A protein surface that mixes oily side chains with carboxylates sets a binder two chemical tasks: covering the nonpolar groups, and giving any charge it buries a partner in place of water. Such a surface was the site here, on a ChrR-like cupin domain-containing protein from Microbulbifer sp. A4B17, and the binder was a nanobody. No binding measurements enter this account; every structure and every effect was predicted.

Target sequence: MVILFKLKKGLGLHSHYHSGFTTAHTIQGKWIYKEKPENVFIPGSFDLEYPGTMHTVEILSEEPVLMFARIQGGFLFVDDMENGNIEMYQDAFYFYSEAKEYYEKSNREMLSHLHKISIASEKSLT

Starting nanobody: DVQLQASGGGSVQAGGSLRLSCVASQNIFSLGSMGWYRQVPGSQRERVALIYRGRIIYAGSVEGRFTISRDNAKNSIYLQMNNLKPEDSAVYYCRALRMSEYWGQGTQVTVSS

The two are predicted to dock like this:
């Protein structure tokens, strides 16, 4: 799946790993993996993540981080870095289900805009 | 941003019951993984119960006594606490995980013997 993230300070990504390869390109802002804080990502930074690498994303900049990510499979969020027990799996099907629930609760019509989009190629749903 | 408001805490005698409620803000229609944590002063927060897409997980110390439930239409989760024991006394926090963690301010539960 392909996602454009907008991540605000204090709202990074909880500890997780991916079931496949992930690439990320930083467009705006400054962020780190908490596990390697000496490695700072800035605009133009490219990141490649192998499957099973556990990490935690922290936003350092006051401006939101914008990053373009290609995620093979999805997110496996864990309880914490120490235990590493899977709490939640989020993939393209999860994000599609979330979008559908949003349109239903907001009484907005989804089918006119999104019914032609492949679940595997959906952008950020919020 | 997600805002979580927990309520329903209070004081009860051992063997009593309480029902906690947690409501999410109007800006979130999906709750992701949601649950209840508790904390005694000087200790780390411990996971009490989680709910995610029909999966439910309880801490061993509360299994059979506590029941978590979710109402998606109200953006709310609940914790029914039965047969309360003095060791259940803690501040109870509602928590949501949707890529990031979101925490409520907590509600005090006090169980006297």
């Amino acid at each position: 799946m392909v996602i454009l993230f907008k991540l605000k300070k204090g709202l990074g990504l909880h500890s997780h790993y991916h079931s496949g390869f992930t690439t990320a390109h930083t467009i705006q802002g400054k962020w780190i993996y908490k596990e390697k804080p000496e490695n700072v990502f800035i605009p133009g930074s490219f990141d490649l993540e192998y499957p099973g690498t556990m990490h935690t994303v922290e936003i350092l900049s006051e401006e939101p981080v914008l990053m373009f990510a290609r995620i093979q499979g999805g997110f496996l969020f864990v309880d914490d870095m120490e235990n590493g027990n899977i709490e939640m799996y989020q993939d393209a099907f999860y994000f599609y289900s979330e979008a559908k629930e949003y349109y239903e609760k907001s009484n907005r019509e989804m089918l006119s805009h999104l019914h032609k989009i492949s679940i595997a190629s959906e952008k950020s749903l919020t | 941003d997600v805002q979580l408001q927990a309520s329903g805490g209070g004081s009860v005698q051992a063997g009593g019951s309480l029902r906690l409620s947690c409501v999410a803000s109007q800006n979130i229609f999906s709750l992701g993984s949601m649950g209840w944590y508790r904390q005694v002063p000087g200790s780390q927060r411990e996971r009490v119960a989680l709910i995610y897409r029909g999966r439910i997980i309880y801490a061993g110390s509360v299994e059979g006594r506590f029941t978590i439930s979710r109402d998606n239409a109200k953006n709310s989760i609940y914790l029914q606490m039965n047969n309360l024991k003095p060791e259940d006394s803690a501040v109870y926090y509602c928590r949501a995980l949707r890529m990031s963690e979101y925490w409520g301010q907590g509600t005090q539960v006090t169980v006297s013997s």

Residues are numbered sequentially along each chain, without an antibody numbering scheme. In the starting model, the binder's CDR3 loop placed Met99 among the target's Phe5, Leu13, Phe75, Phe77 and Phe95, while binder Arg95 and Arg98 formed salt bridges with target Glu87 and Glu98, respectively. Each mutant was built from, and compared with, the best design so far, called the template.

The first mutant combined L31F in CDR1 with E101T in CDR3 and was predicted to improve binding. Binder Leu31 had made no steady contact, whereas Phe31 lay against Tyr94, Ser97, Glu98 and Glu101 of a target helix and made a backbone hydrogen bond to Tyr94. The binder's own Glu101 had rested on target His14, and Thr101 now hydrogen-bonded to it. Elsewhere, binder Asp1 paired with target Lys8 and binder Asn27 bonded to target Glu101, while binder Arg53 left target Tyr94. A broad ring covering the helix and one less negative charge near an acidic surface could both have helped. The two substitutions entered the template together.

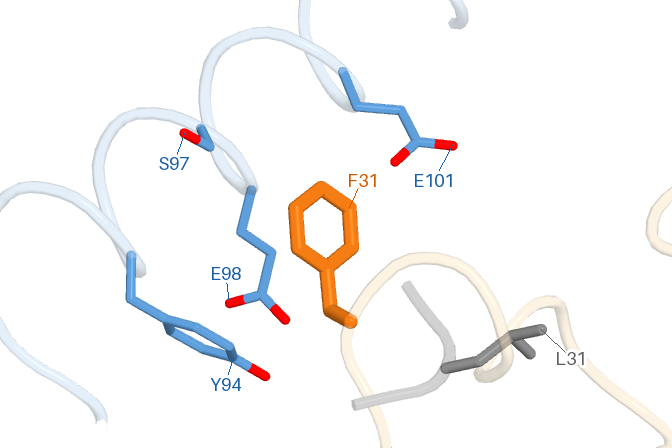
L31F beside target Tyr94, Ser97, Glu98 and Glu101, with the old side chain gray, the new one orange and target residues blue. Each close-up shows one of several predicted models, with close polar atoms joined by dashes; the text follows the consensus of the predictions, so the two can differ.

G32T in CDR1, together with L50Y in CDR2, was computed to be favorable. Binder Gly32 had grazed target Tyr94, and Thr32 grazed Met88 instead. Tyr50 sat against target Glu87 just as Leu50 had. Binder Arg47 gained a salt bridge to target Asp79, and Asn27 lost its bond to target Glu101. These modest shifts did not clearly explain the gain or assign it to either substitution. Both were carried forward.

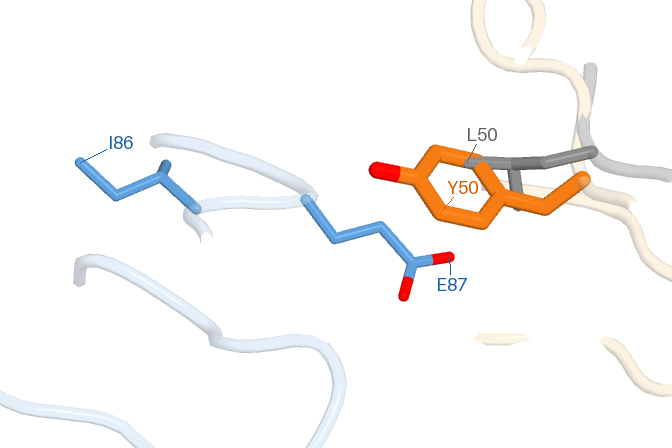
L50Y with target Ile86 and Glu87.

Pairing Y50F with S100D in CDR3 was expected to reduce affinity sharply. Phe50 kept the contact with target Glu87 but lacked the hydroxyl of tyrosine. Binder Ser100 had hydrogen-bonded to the backbone of target Leu11 and Gly12, whereas Asp100 touched both but bonded only to Gly12. A carboxylate is costly to strip of water and cannot donate a hydrogen bond to a backbone carbonyl, so it may have suited this loop poorly, though Y50F could have shared the blame.

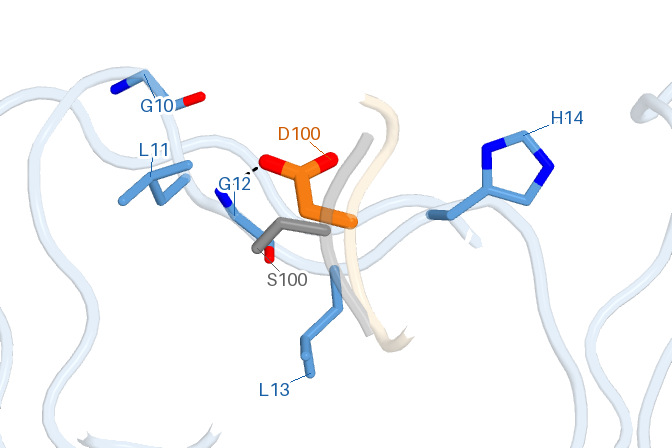
S100D along the target loop from Gly10 to His14.

T101Q alone left predicted affinity about the same. Gln101 preserved the threonine's hydrogen bond to target His14 and also leaned against that residue, while binder Arg98 lost its packing against target Glu98. Either neutral polar side chain apparently served the histidine, and the template kept Thr101.

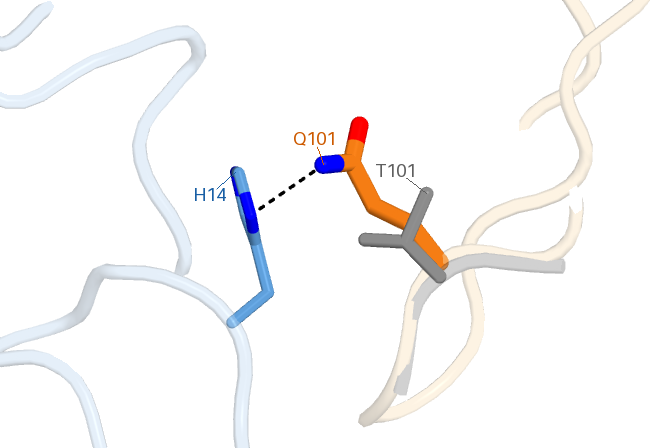
T101Q next to target His14.

The conservative substitution M99L was predicted to impair binding. Leu99 retained the main-chain hydrogen bond with target His14 and the contacts with Phe5, Leu13 and Phe77, but it no longer touched Phe75 or Phe95. Leucine is about as bulky as methionine, yet it is shorter and branched. The pocket therefore seemed to call for reach and flexibility as well as hydrophobicity.

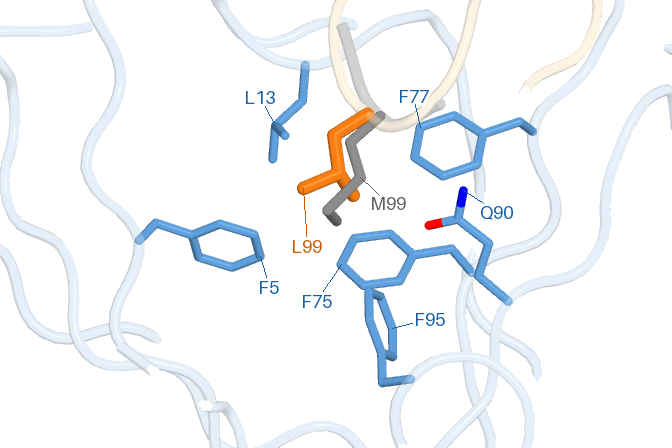
M99L among target Phe5, Leu13, Phe75, Phe77, Gln90 and Phe95.

For T32Q with S100K, the computed effect was strongly unfavorable. In the template, binder Thr32 had only brushed target Met88, and Ser100 had bonded to the backbone of target Leu11 and Gly12. The mutant could not be placed reliably on the target, so its new contacts were unknown. Both side chains grew and one acquired a charge, but the cause could not be traced to either.

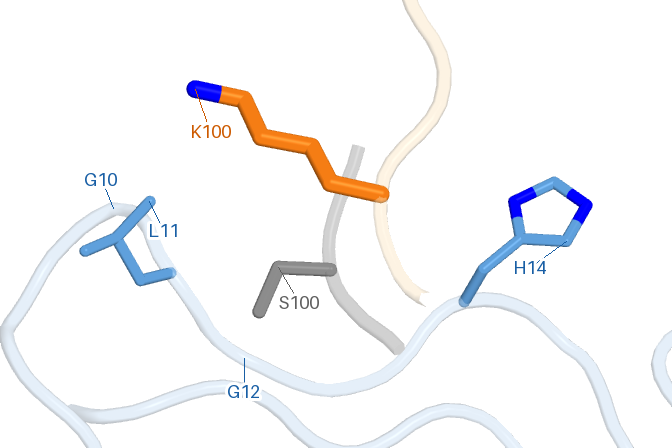
S100K with target Gly10, Leu11, Gly12 and His14.

I57N, in CDR2, was expected to enhance affinity. Ile57 had had no steady partner, and Asn57 came only into marginal contact with target Asn85. The clearer changes lay elsewhere: binder Tyr50 now touched and hydrogen-bonded to target Asp79, binder Arg47 lost its salt bridge to that residue, and binder Asn27 gained a backbone hydrogen bond to target Lys105. The benefit may thus have been indirect, through a small resettling of the interface. Asn57 joined the template.

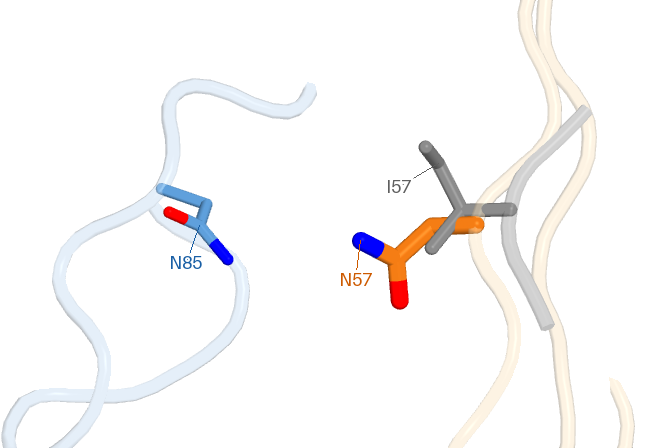
I57N near target Asn85.

A mutant carrying Y50K and T101F was predicted to impair binding severely. Lys50 formed a salt bridge with target Glu87 but gave up the tyrosine's contacts with Asp79. Phe101 rested on target His14 without the hydrogen bond that threonine had supplied. In CDR1, Asn27 lost its bond to target Lys105, and Ile28 lost contact with target Glu98 and Tyr102. Whichever substitution mattered more, the new ion pair evidently did not offset the losses.

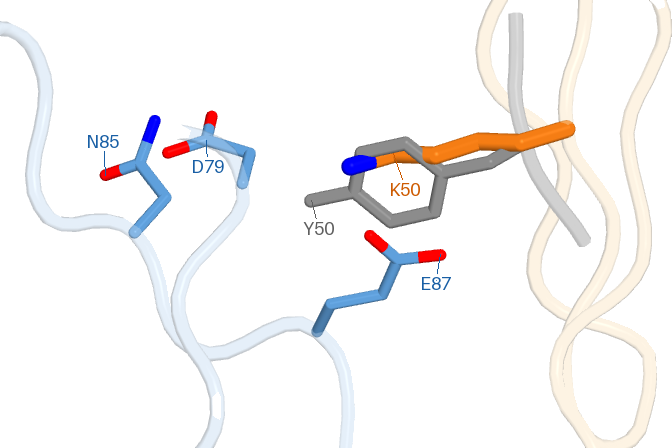
Y50K with target Asp79, Asn85 and Glu87.

On its own, L97Y in CDR3 was computed to be highly unfavorable. Binder Leu97 had fitted against target His14, Glu87 and Met88, and with tyrosine in its place no trustworthy arrangement of the complex emerged. A plausible reading was that this space could not accommodate a long, rigid ring.

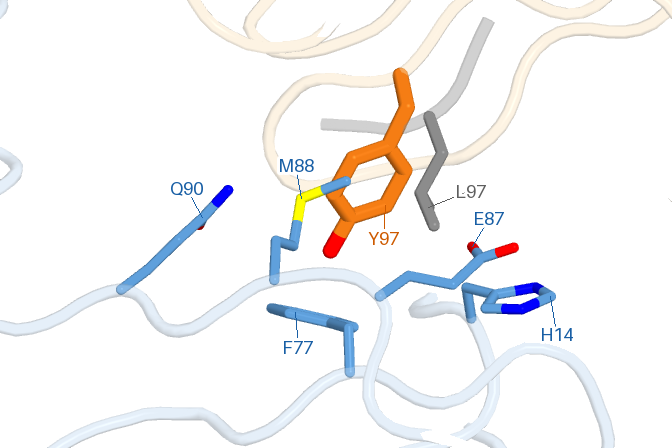
L97Y among target His14, Phe77, Glu87, Met88 and Gln90.

Reduced affinity was expected for F31W combined with S100G. Trp31 kept the backbone bond to target Tyr94 and still covered Tyr94, Ser97 and Glu98, but lost target Glu101. Gly100, with no side chain, gave up the serine's hydrogen bonds and merely skimmed target Leu11, Gly12 and His14. Binder Ser33 and Leu97 also parted from target Met88, and Arg98 lost a backbone bond to target Gln90. The larger ring may have shifted the binder, or glycine may have loosened CDR3.

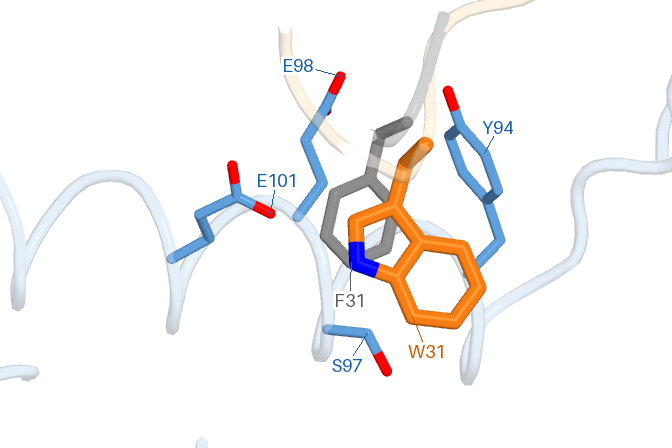
F31W against target Tyr94, Ser97, Glu98 and Glu101.

S100M was computed to be roughly neutral. Met100 touched target Leu11 without the serine's hydrogen bonds, and binder Arg55 gained a bond to the backbone of target Ile86. The serine's bonds thus appeared replaceable, and their loss alone was unlikely to explain the earlier results with aspartate, lysine or glycine, each of which had come with a second substitution. Ser100 stayed in the template.

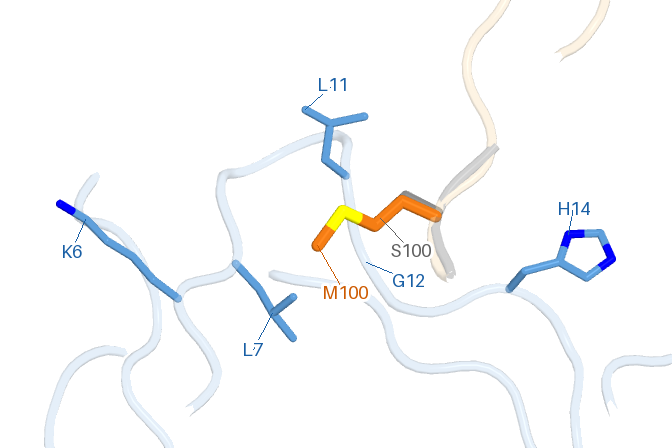
S100M with target Lys6, Leu7, Leu11, Gly12 and His14.

Y50F, this time with R98E in CDR3, was predicted to impair binding greatly. Phe50 remained on target Glu87 but lost Asp79, having no hydroxyl to offer it. Binder Glu98 kept the backbone bond to target Gln90 but lost the arginine's packing and salt bridge with target Glu98. Binder Asn27 and Ile28 lost their helix contacts, while Arg55 gained a bond to the backbone of target Ile86. Repulsion between like charges was a reasonable suspect, although the charge reversal was not tested alone.

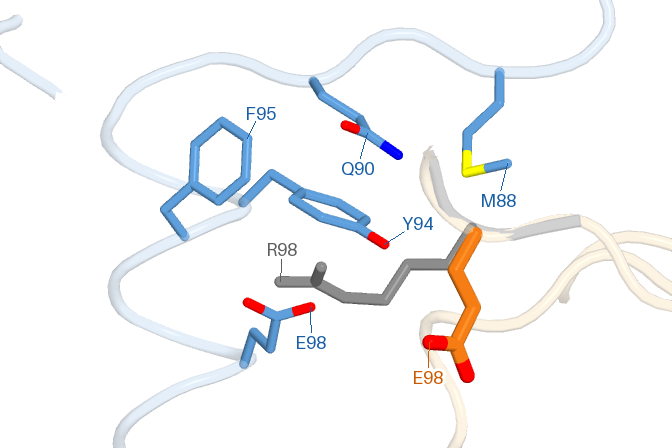
R98E with target Met88, Gln90, Tyr94, Phe95 and Glu98.

The combination of F31D and L97P was expected to reduce affinity drastically. Binder Phe31 had covered the target helix and Leu97 had contacted target His14, Glu87 and Met88, but the mutant gave no dependable model. Aspartate would bring a negative charge toward the helix glutamates, and proline would remove nonpolar bulk while constraining the CDR3 backbone. Either might have been enough.

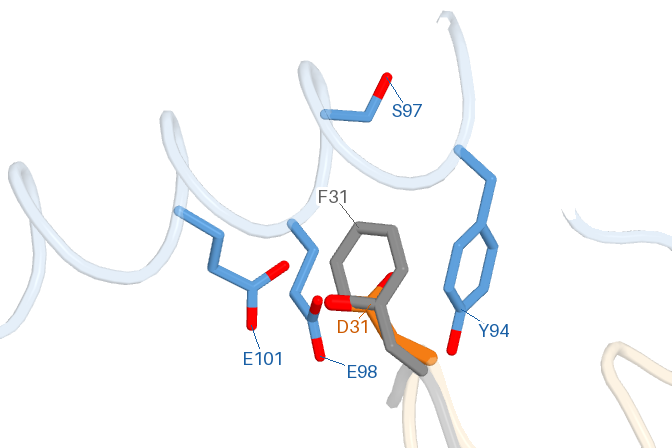
F31D, with the mutant laid onto the template's pose, beside target Tyr94, Ser97, Glu98 and Glu101.

F31N with M99T was computed to be very unfavorable. Asn31 held on to target Tyr94 alone. Thr99 kept the main-chain bond with target His14, touched Leu13 and Phe77 and added a hydrogen bond to Gln90, but lost Phe5, Phe75 and Phe95. Binder Ile28 left the helix and Ser33 left target Met88, while Arg47 regained its salt bridge to target Asp79. The new polar contacts apparently could not make up for the packing lost at both sites.

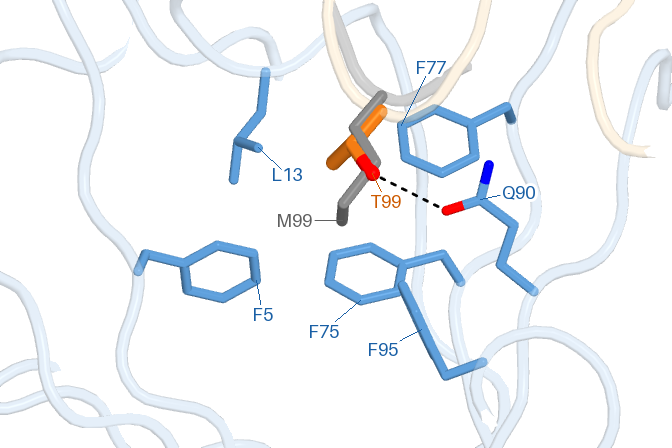
M99T among target Phe5, Leu13, Phe75, Phe77, Gln90 and Phe95.

The single substitution Y50R was predicted to impair binding. Where tyrosine had touched target Asp79 and Glu87 and hydrogen-bonded to the former, Arg50 formed salt bridges with both. Binder Ile28 also lost contact with target Tyr102. Ion pairs must repay the cost of dehydrating the charges and immobilizing a flexible chain, and binder Arg95 already served Glu87, so the neutral ring may have been the better fit.

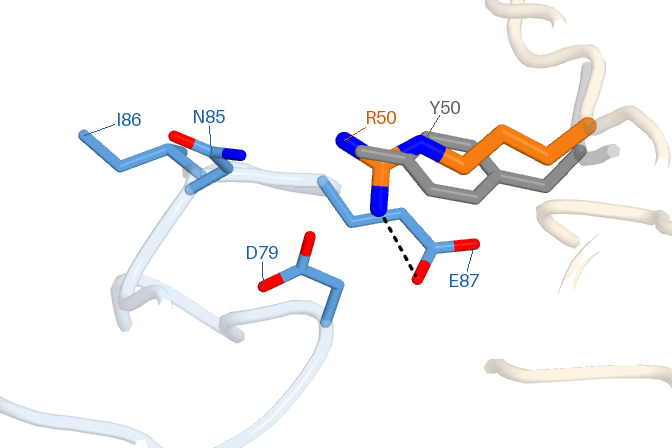
Y50R with target Asp79, Asn85, Ile86 and Glu87.

With L97Q, a large reduction in affinity was expected. Gln97 still touched target His14 and Met88 but lost Glu87. Binder Ser33 also lost its hydrogen bond and packing there, and Asn27 lost its bond to target Lys105, although Arg47 gained a salt bridge to Glu87. Taken with L97Y, this suggested that the position needed a compact nonpolar side chain.

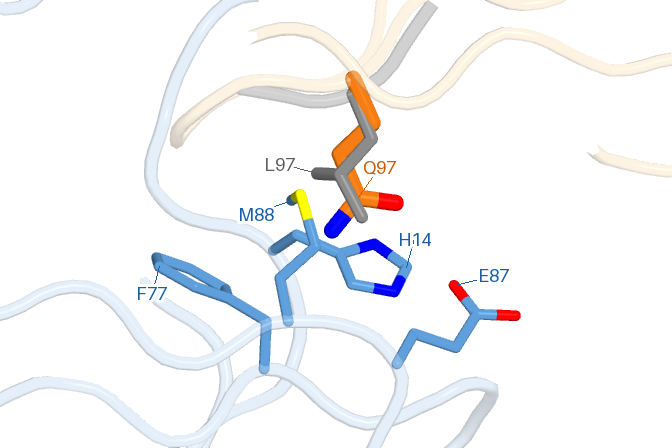
L97Q with target His14, Phe77, Glu87 and Met88.

The best design overall was the template carrying L31F, G32T, L50Y, I57N and E101T. It was predicted to bind far better than the starting nanobody, with a confidently modelled interface.

Final nanobody: DVQLQASGGGSVQAGGSLRLSCVASQNIFSFTSMGWYRQVPGSQRERVAYIYRGRINYAGSVEGRFTISRDNAKNSIYLQMNNLKPEDSAVYYCRALRMSTYWGQGTQVTVSS

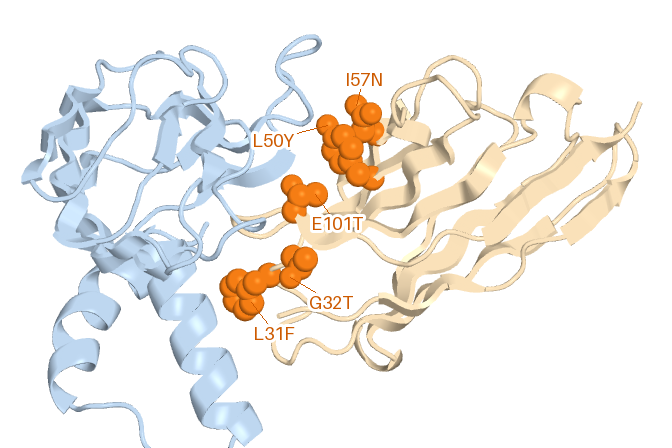
The whole final complex, with the target pale blue, the binder pale orange and the side chains that differ from the start as orange spheres.

The predictions favored an interface carried by closely fitted nonpolar groups. Binder position 99 called for a long, unbranched methionine in the target's phenylalanine-rich pocket, and position 97 for leucine against target His14, Glu87 and Met88. Phenylalanine at binder position 31, across the target helix, was also favored, though only in paired substitutions. Around these, the models favored tyrosine at 50 for target Asp79 and Glu87, arginines at 95 and 98 for the target's glutamates, asparagine at 57, and a neutral hydrogen-bonding residue at 101 for target His14. Binder position 100 accepted serine or methionine.

The clearest things to avoid were a shorter, branched residue at binder position 99, a ring or an amide at 97, and arginine at 50, despite its salt bridges. Paired substitutions argued more tentatively against acids at 31 and 98, either charge at 100, and removal of the Tyr50 hydroxyl.